# Nanobody variants against the addiction module toxin RelE

The target is the addiction module toxin RelE from Bacteroidota: MSYSLRTIPSFDRDAKRLAKRYRSLRDDLSRLARELQQDPLQGTDLGGGIRKIRLSIASKQSGKRSGARVIVHVELLAQPDGGTVCFLALYDKSDRSTISDNAIRQLLIEAGII

The starting nanobody, numbered sequentially along its chain, is: QLQLVETGGGLVKPGGSLRLSCVVSGFPIALERMAWVRQAPGKELEWVSSIDLVTWDTYYEDSVKGRFTISTDNAKNTLYLQMSSLKPEDTAVYYCARVGGNDPRGPFDHWGQGTQVTVSS

Here is the predicted structure of the unmutated complex.
């Protein structure tokens, strides 16, 4: 059983920007993506299928508190073993401590989820 | 189930051009390092080009630099190789592949079935 993955342009831009800052970023993201394909219900449940997941960035050498966050939307299908994980945003906790409800709403609109 | 499907190969005269496509399903290429690898008749596999879709860095084997261009359309989850100024020595089966580690030149953990490119007068 595994979930399909997808990204949106806002996430792609976030990832490109952070990859310039942290050389380990792509390996860190790839590891998380594999985990989410098997278990998408990780991190903090924000409601509406939205999860906020801490991404540990090896090259940052900061504690778990200052790692990046990944916002994903998990779509659960009627089938017992299928679904989609949409990567919505990626941000550095040192740049912002949280993401607003309005910002999440705009990402969901971009993803075509709402 | 990650699947890679190449198209666009064919017969072309020396100096001609082709564009190869690789449609990927099961995983967004935007999180990957993707590559083109070729095998000429009777020869070993030869890495051609790679692109890192997180950093958007591109890499080319010396013999194709300036003639081949790797690119993507992330919305279509598709990798491309634009080949120009083709030479008979470019004749090979071209494979789309996913880079499995940190080196853009391999190793590769997923492969397409390949598409034949023949450069002949």
């Amino acid at each position: 059983m595994s979930y399909s993955l997808r990204t949106i342009p806002s996430f792609d831009r976030d990832a490109k920007r952070l990859a310039k800052r942290y050389r380990s970023l792509r390996d860190d993201l790839s590891r998380l993506a594999r985990e989410l394909q098997q278990d998408p219900l990780q991190g903090t449940d924000l409601g509406g299928g939205i999860r906020k997941i801490r991404l540990s960035i090896a090259s940052k050498q900061s504690g778990k508190r200052s790692g990046a966050r990944v916002i994903v939307h998990v779509e659960l299908l009627a089938q017992p073993d299928g679904g989609t994980v949409c990567f919505l945003a990626l941000y550095d906790k040192s740049d912002r401590s949280t993401i607003s409800d309005n910002a999440i709403r705009q990402l969901l609109i971009e993803a075509g989820i709402i | 189930q990650l699947q890679l499907v190449e198209t666009g190969g064919g017969l072309v005269k020396p100096g001609g051009s082709l564009r190869l496509s690789c449609v990927v399903s099961g995983f967004p290429i935007a999180l990957e390092r993707m590559a083109w690898v070729r095998q000429a008749p009777g020869k070993e596999l030869e890495w051609v080009s790679s692109i890192d879709l997180v950093t958007w860095d591109t890499y080319y084997e010396d013999s194709v630099k300036g003639r081949f261009t790797i690119s993507t359309d992330n919305a279509k989850n598709t990798l491309y190789l634009q080949m120009s100024s083709l030479k008979p020595e470019d004749t090979a089966v071209y494979y789309c592949a996913r880079v499995g580690g940190n080196d853009p030149r391999g190793p590769f953990d997923h492969w397409g079935q390949g598409t034949q490119v023949t450069v002949s007068s």

Every structure and binding outcome described here is computed rather than measured.

## CDR1 and CDR2 around target K16 and R26

Trial 1 introduces W56G, and the variant is expected to be a weaker binder than the start. The binder's tryptophan lies against target K16, whereas the glycine variant cannot be placed reliably on the target. Loss of the broad indole surface is the likely cause.

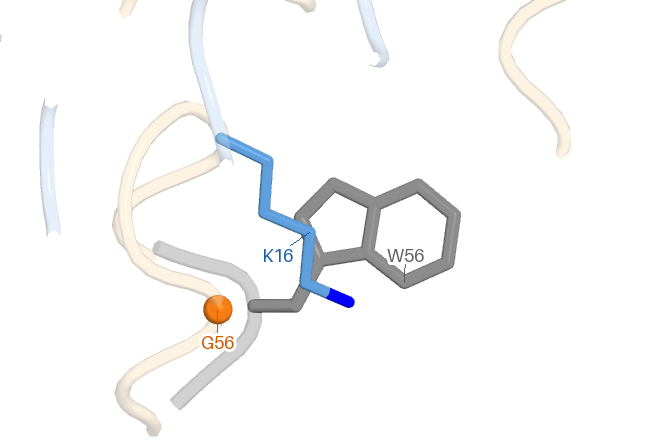
W56G beside target K16, with the old side chain in gray, the new residue in orange and the target in blue. In every panel, a dashed line is a polar contact in that particular model; the text counts only contacts that most of the models share.

In trial 2, R33M is favored by the calculation and becomes the current lead. Both side chains contact target R26, but methionine does so without bringing a positive charge close to it, which probably relieves repulsion. Binder N102 and the backbone of G101 gain hydrogen bonds to the same arginine, although binder D52 loses its packing against it.

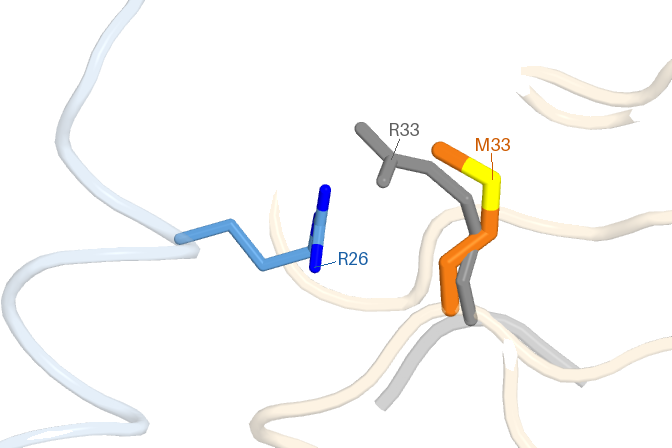
R33M beside target R26.

Trial 3 adds T55S, which is expected to give a much stronger binder and is carried forward. Either residue only grazes target K16 and A19, so direct contacts do not explain the gain. Neighboring binder V54 now reaches target L25 and L29, and removing threonine's branching methyl group may let the loop settle differently.

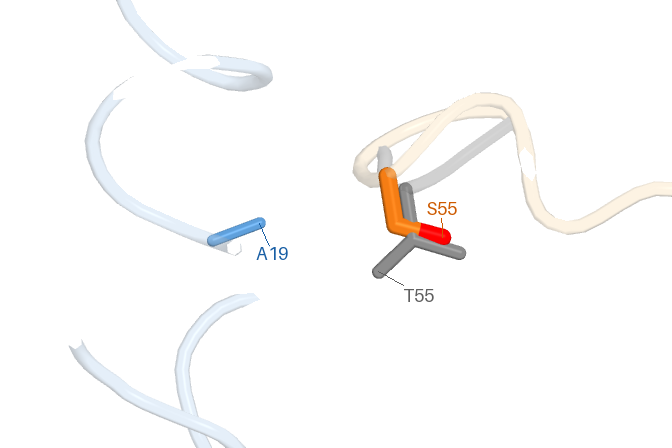
T55S with target A19.

Trial 4 applies W56G to the current lead, and the calculation disfavors it. Tryptophan here covers target D12 and K16, while glycine keeps no consistent contact. The same result in two backgrounds suggests that the ring supplies useful contact area, and W56 stays.

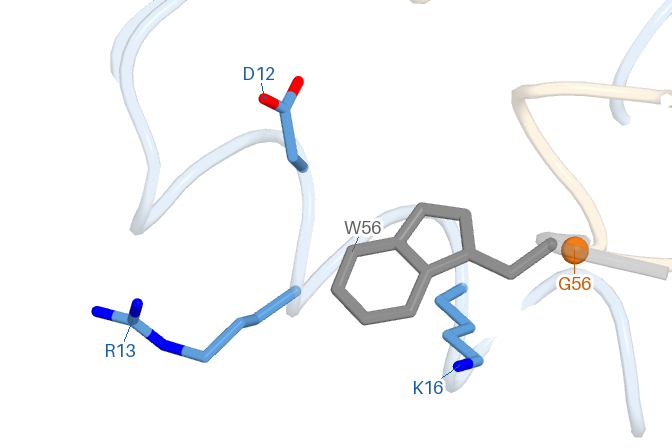
W56G with target D12, R13 and K16.

S55R, in trial 5, leaves predicted binding about the same and is not retained. Unlike serine, arginine hydrogen-bonds to the backbone of target A19, but it also puts a positive charge near target R23. Binder V54 loses contact with target L25 and L29, and these gains and losses may cancel.

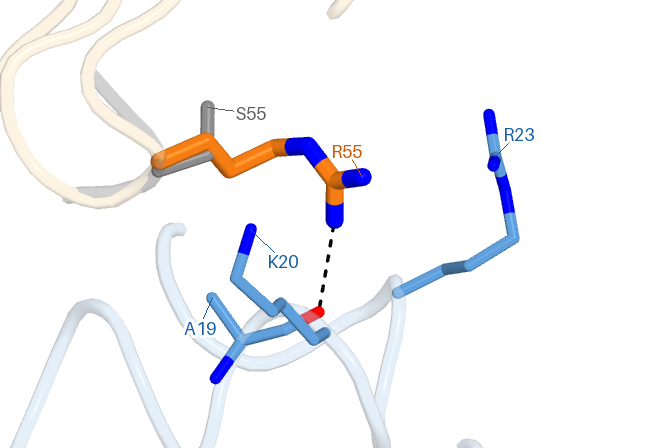
S55R with target A19, K20 and R23.

## CDR1 near target T7 and S30

Trial 6 tests A30K, which is neither favored nor disfavored, so alanine remains. Where alanine rests against target T7, lysine forms a hydrogen bond to it and a salt bridge to target D12. Binder E32 also gains a hydrogen bond to target S30. These polar gains may be offset by lost nonpolar contacts, as binder L31 leaves target F11 and L29, and binder V54 leaves target L25.

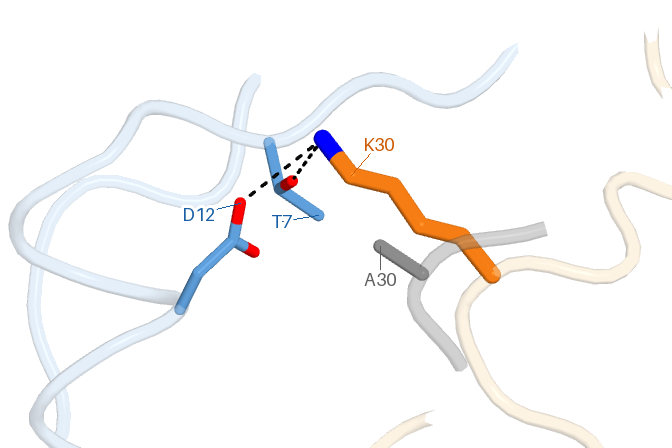
A30K with target T7 and D12.

In trial 7, E32L is strongly favored by the calculation and joins the current lead. Glutamate only skims target R26 and S30, and leucine has similarly marginal contact with R26. Binder W56 gains contact with target R13, while binder V54 loses target L29 and binder N102 loses a hydrogen bond to target D27. These contacts do not account for so large an improvement.

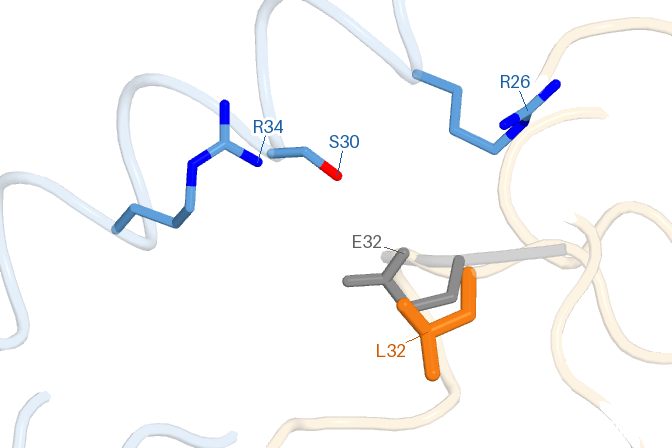
E32L with target R26, S30 and R34.

## CDR3 and CDR2 along target residues 15 to 29

With N102Y, trial 8 is expected to bind about as well as the current lead, which is kept. Asparagine's hydrogen bond to target R26 gives way to tyrosine contacts with target S24 and D27, apparently an even exchange.

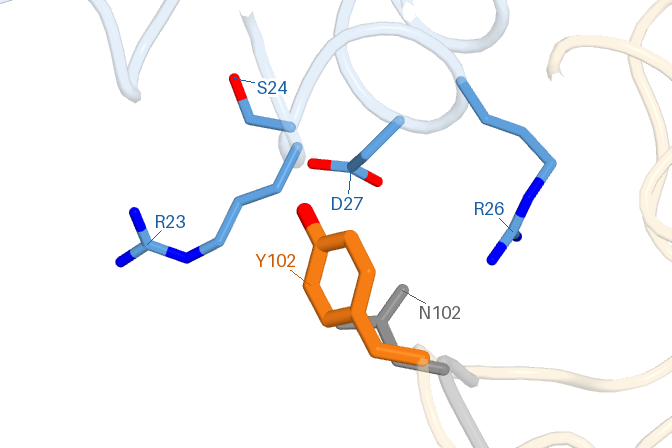
N102Y with target R23, S24, R26 and D27.

Trial 9 makes S55Y and is expected to yield a much weaker binder. Tyrosine engages the target more than serine does, lying against A19 and R23 and hydrogen-bonding to the backbone of Y22 and R23. However, binder V54 loses its contact with target A15 and its backbone hydrogen bond with target K16. The rigid ring may displace the loop in a way that flexible arginine does not.

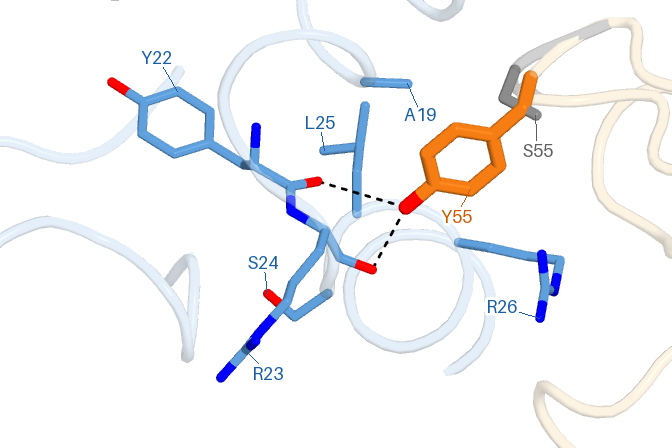
S55Y with target A19 and residues Y22 through R26.

The calculation disfavors V54T in trial 10. Threonine preserves valine's contacts with target A15, L25 and R26 and the backbone hydrogen bond with target K16. Elsewhere, binder L31 loses target T7 and binder F27 gains target S30. Because the two side chains have nearly the same shape, the penalty plausibly comes from placing a hydroxyl in largely nonpolar surroundings.

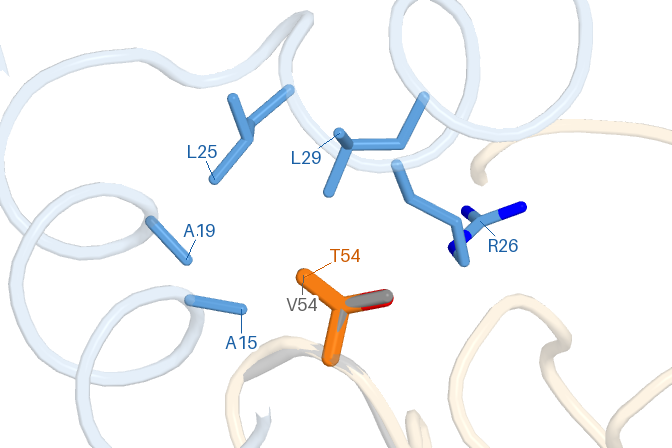
V54T with target A15, A19, L25, R26 and L29.

## CDR1 against the target's strands

P28F, in trial 11, is strongly disfavored. Proline touches target L5, and phenylalanine extends this to target R6, T7, A33 and F87. At the same time, binder A30 and L31 lose target T7, and L31 also loses target F11. The larger residue, or the loss of proline's backbone constraint, probably unseats the rest of the loop.

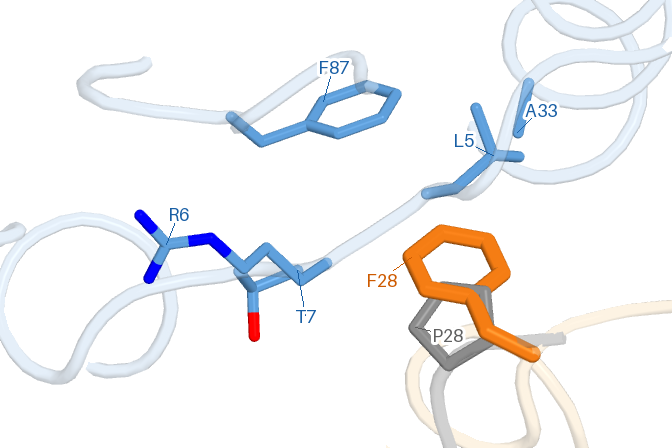
P28F with target L5, R6, T7, A33 and F87.

Trial 12 introduces L31Q, giving what is expected to be a much weaker binder. Leucine nestles among target T7, F11, L29 and F87, while the glutamine variant has no dependable modelled arrangement. A polar amide is probably a poor match for this mostly hydrophobic patch between strands and helices.

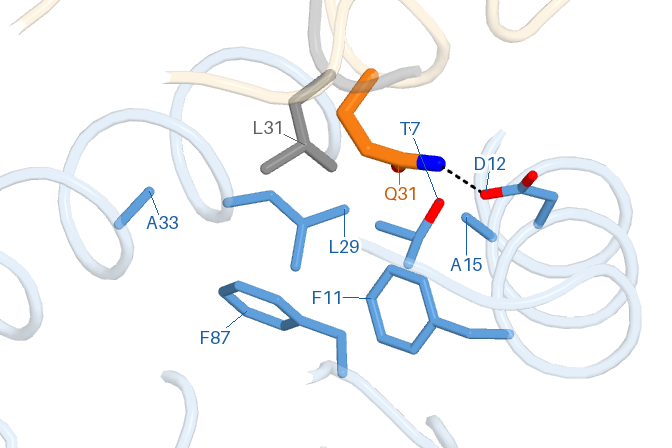
L31Q with target T7, F11, D12, A15, L29, A33 and F87.

In trial 13, P28M is disfavored by the calculation. Methionine reaches beyond target L5 to R6, T7 and F87, but binder A30 and L31 lose the same contacts as with phenylalanine. Its flexibility may explain the milder penalty, yet both replacements appear to add surface at their neighbors' expense. The current lead keeps P28.

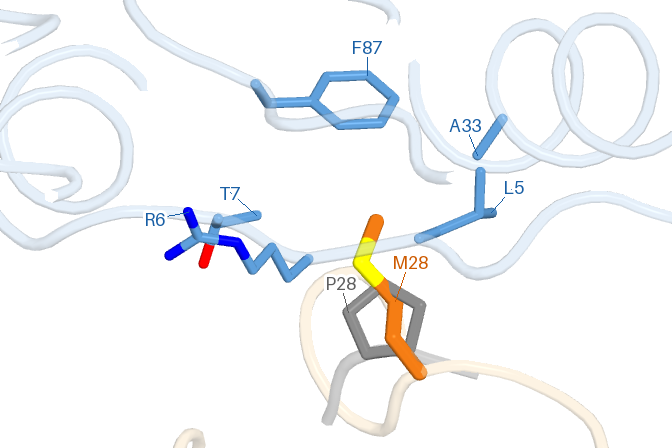
P28M with target L5, R6, T7, A33 and F87.

## CDR contacts along the target helix bearing R26 and L29

N102Q leaves predicted binding essentially unchanged in trial 14 and is not adopted. The longer amide hydrogen-bonds to target D27 in place of R26. Together with the tyrosine result, this suggests that the side-chain bond from binder position 102 to target R26 is replaceable.

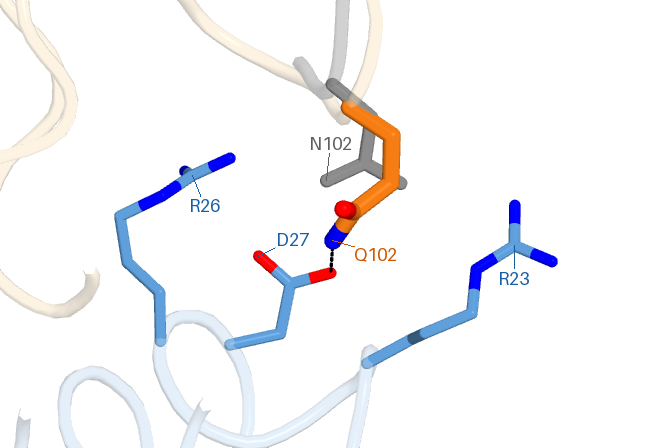
N102Q with target R23, R26 and D27.

The V54I variant of trial 15 is expected to be a weaker binder. Isoleucine still meets target A15 and R26 but lacks valine's contact with target L25 and the backbone hydrogen bond with target K16. Binder F27 also loses target Q37, and binder L31 loses target T7 and F87. The site seems too snug for an extra carbon, which may shift the nanobody as a whole.

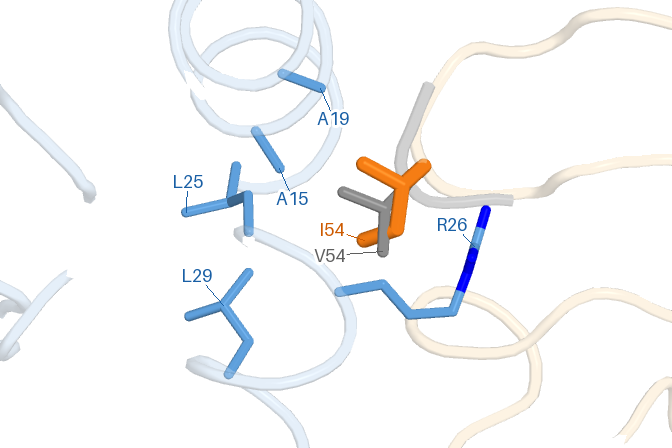
V54I with target A15, A19, L25, R26 and L29.

Trial 16 tests L31Y, which the calculation strongly disfavors. Tyrosine keeps all of leucine's partners and adds target S30 and A33, with a hydrogen bond from its backbone to S30. However, binder A30 loses target T7 and binder W56 loses target R13. The ring may be too bulky for the patch, or its hydroxyl, like glutamine's amide, may be costly to bury.

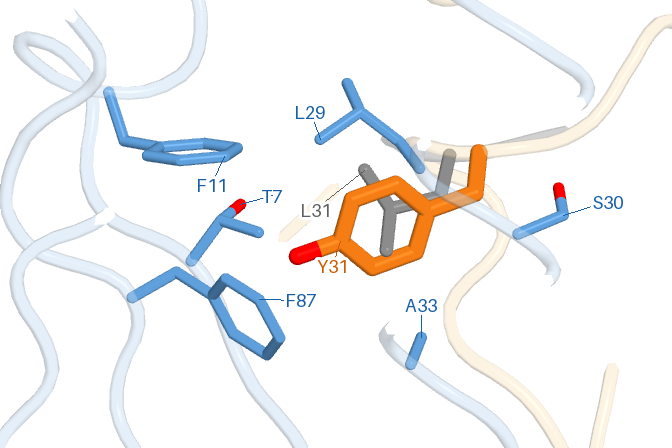
L31Y with target T7, F11, L29, S30, A33 and F87.

## The interface as a whole

The best design overall comes from trial 7, carries R33M, T55S and E32L, and is expected to be a much stronger binder than the start. Its interface is modelled with confidence, and its sequence is: QLQLVETGGGLVKPGGSLRLSCVVSGFPIALLMMAWVRQAPGKELEWVSSIDLVSWDTYYEDSVKGRFTISTDNAKNTLYLQMSSLKPEDTAVYYCARVGGNDPRGPFDHWGQGTQVTVSS

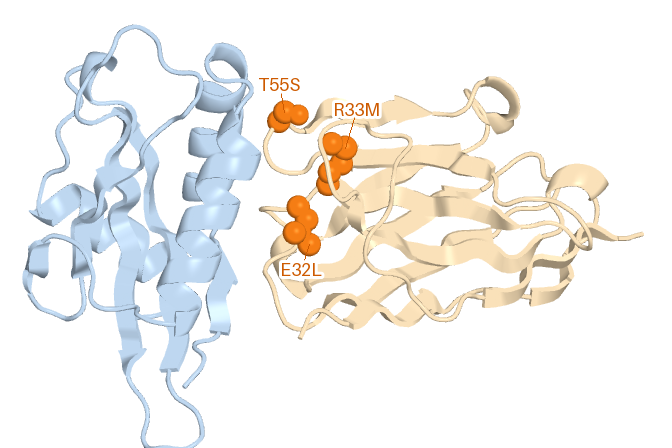
The whole final complex, with the target in pale blue, the binder in pale orange and the side chains that differ from the start as orange spheres.

Against RelE, the predictions favor closely fitting nonpolar side chains in CDR1 and CDR2. Binder L31 occupies the patch formed by target T7, F11, L29 and F87, with proline preferred nearby at binder position 28. Binder V54 fits against target A15, L25 and R26 while its backbone bonds to that of target K16, and the large ring of binder W56 covers target D12, R13 and K16.

Around target R26, the favored design pairs a neutral methionine at binder position 33 with a salt bridge from binder D52 and hydrogen bonds from CDR3, where position 102 accepts asparagine, glutamine or tyrosine. Leucine is preferred to glutamate at binder position 32, and serine to threonine at 55, although neither makes much direct contact. Arginine is also tolerated at 55.

The predictions argue against arginine at binder position 33, polar or larger residues at 31 and 54, bulky replacements at 28, tyrosine at 55 and glycine at 56. Added contacts bring no predicted benefit in these trials when they cost binder L31 or V54 its fit.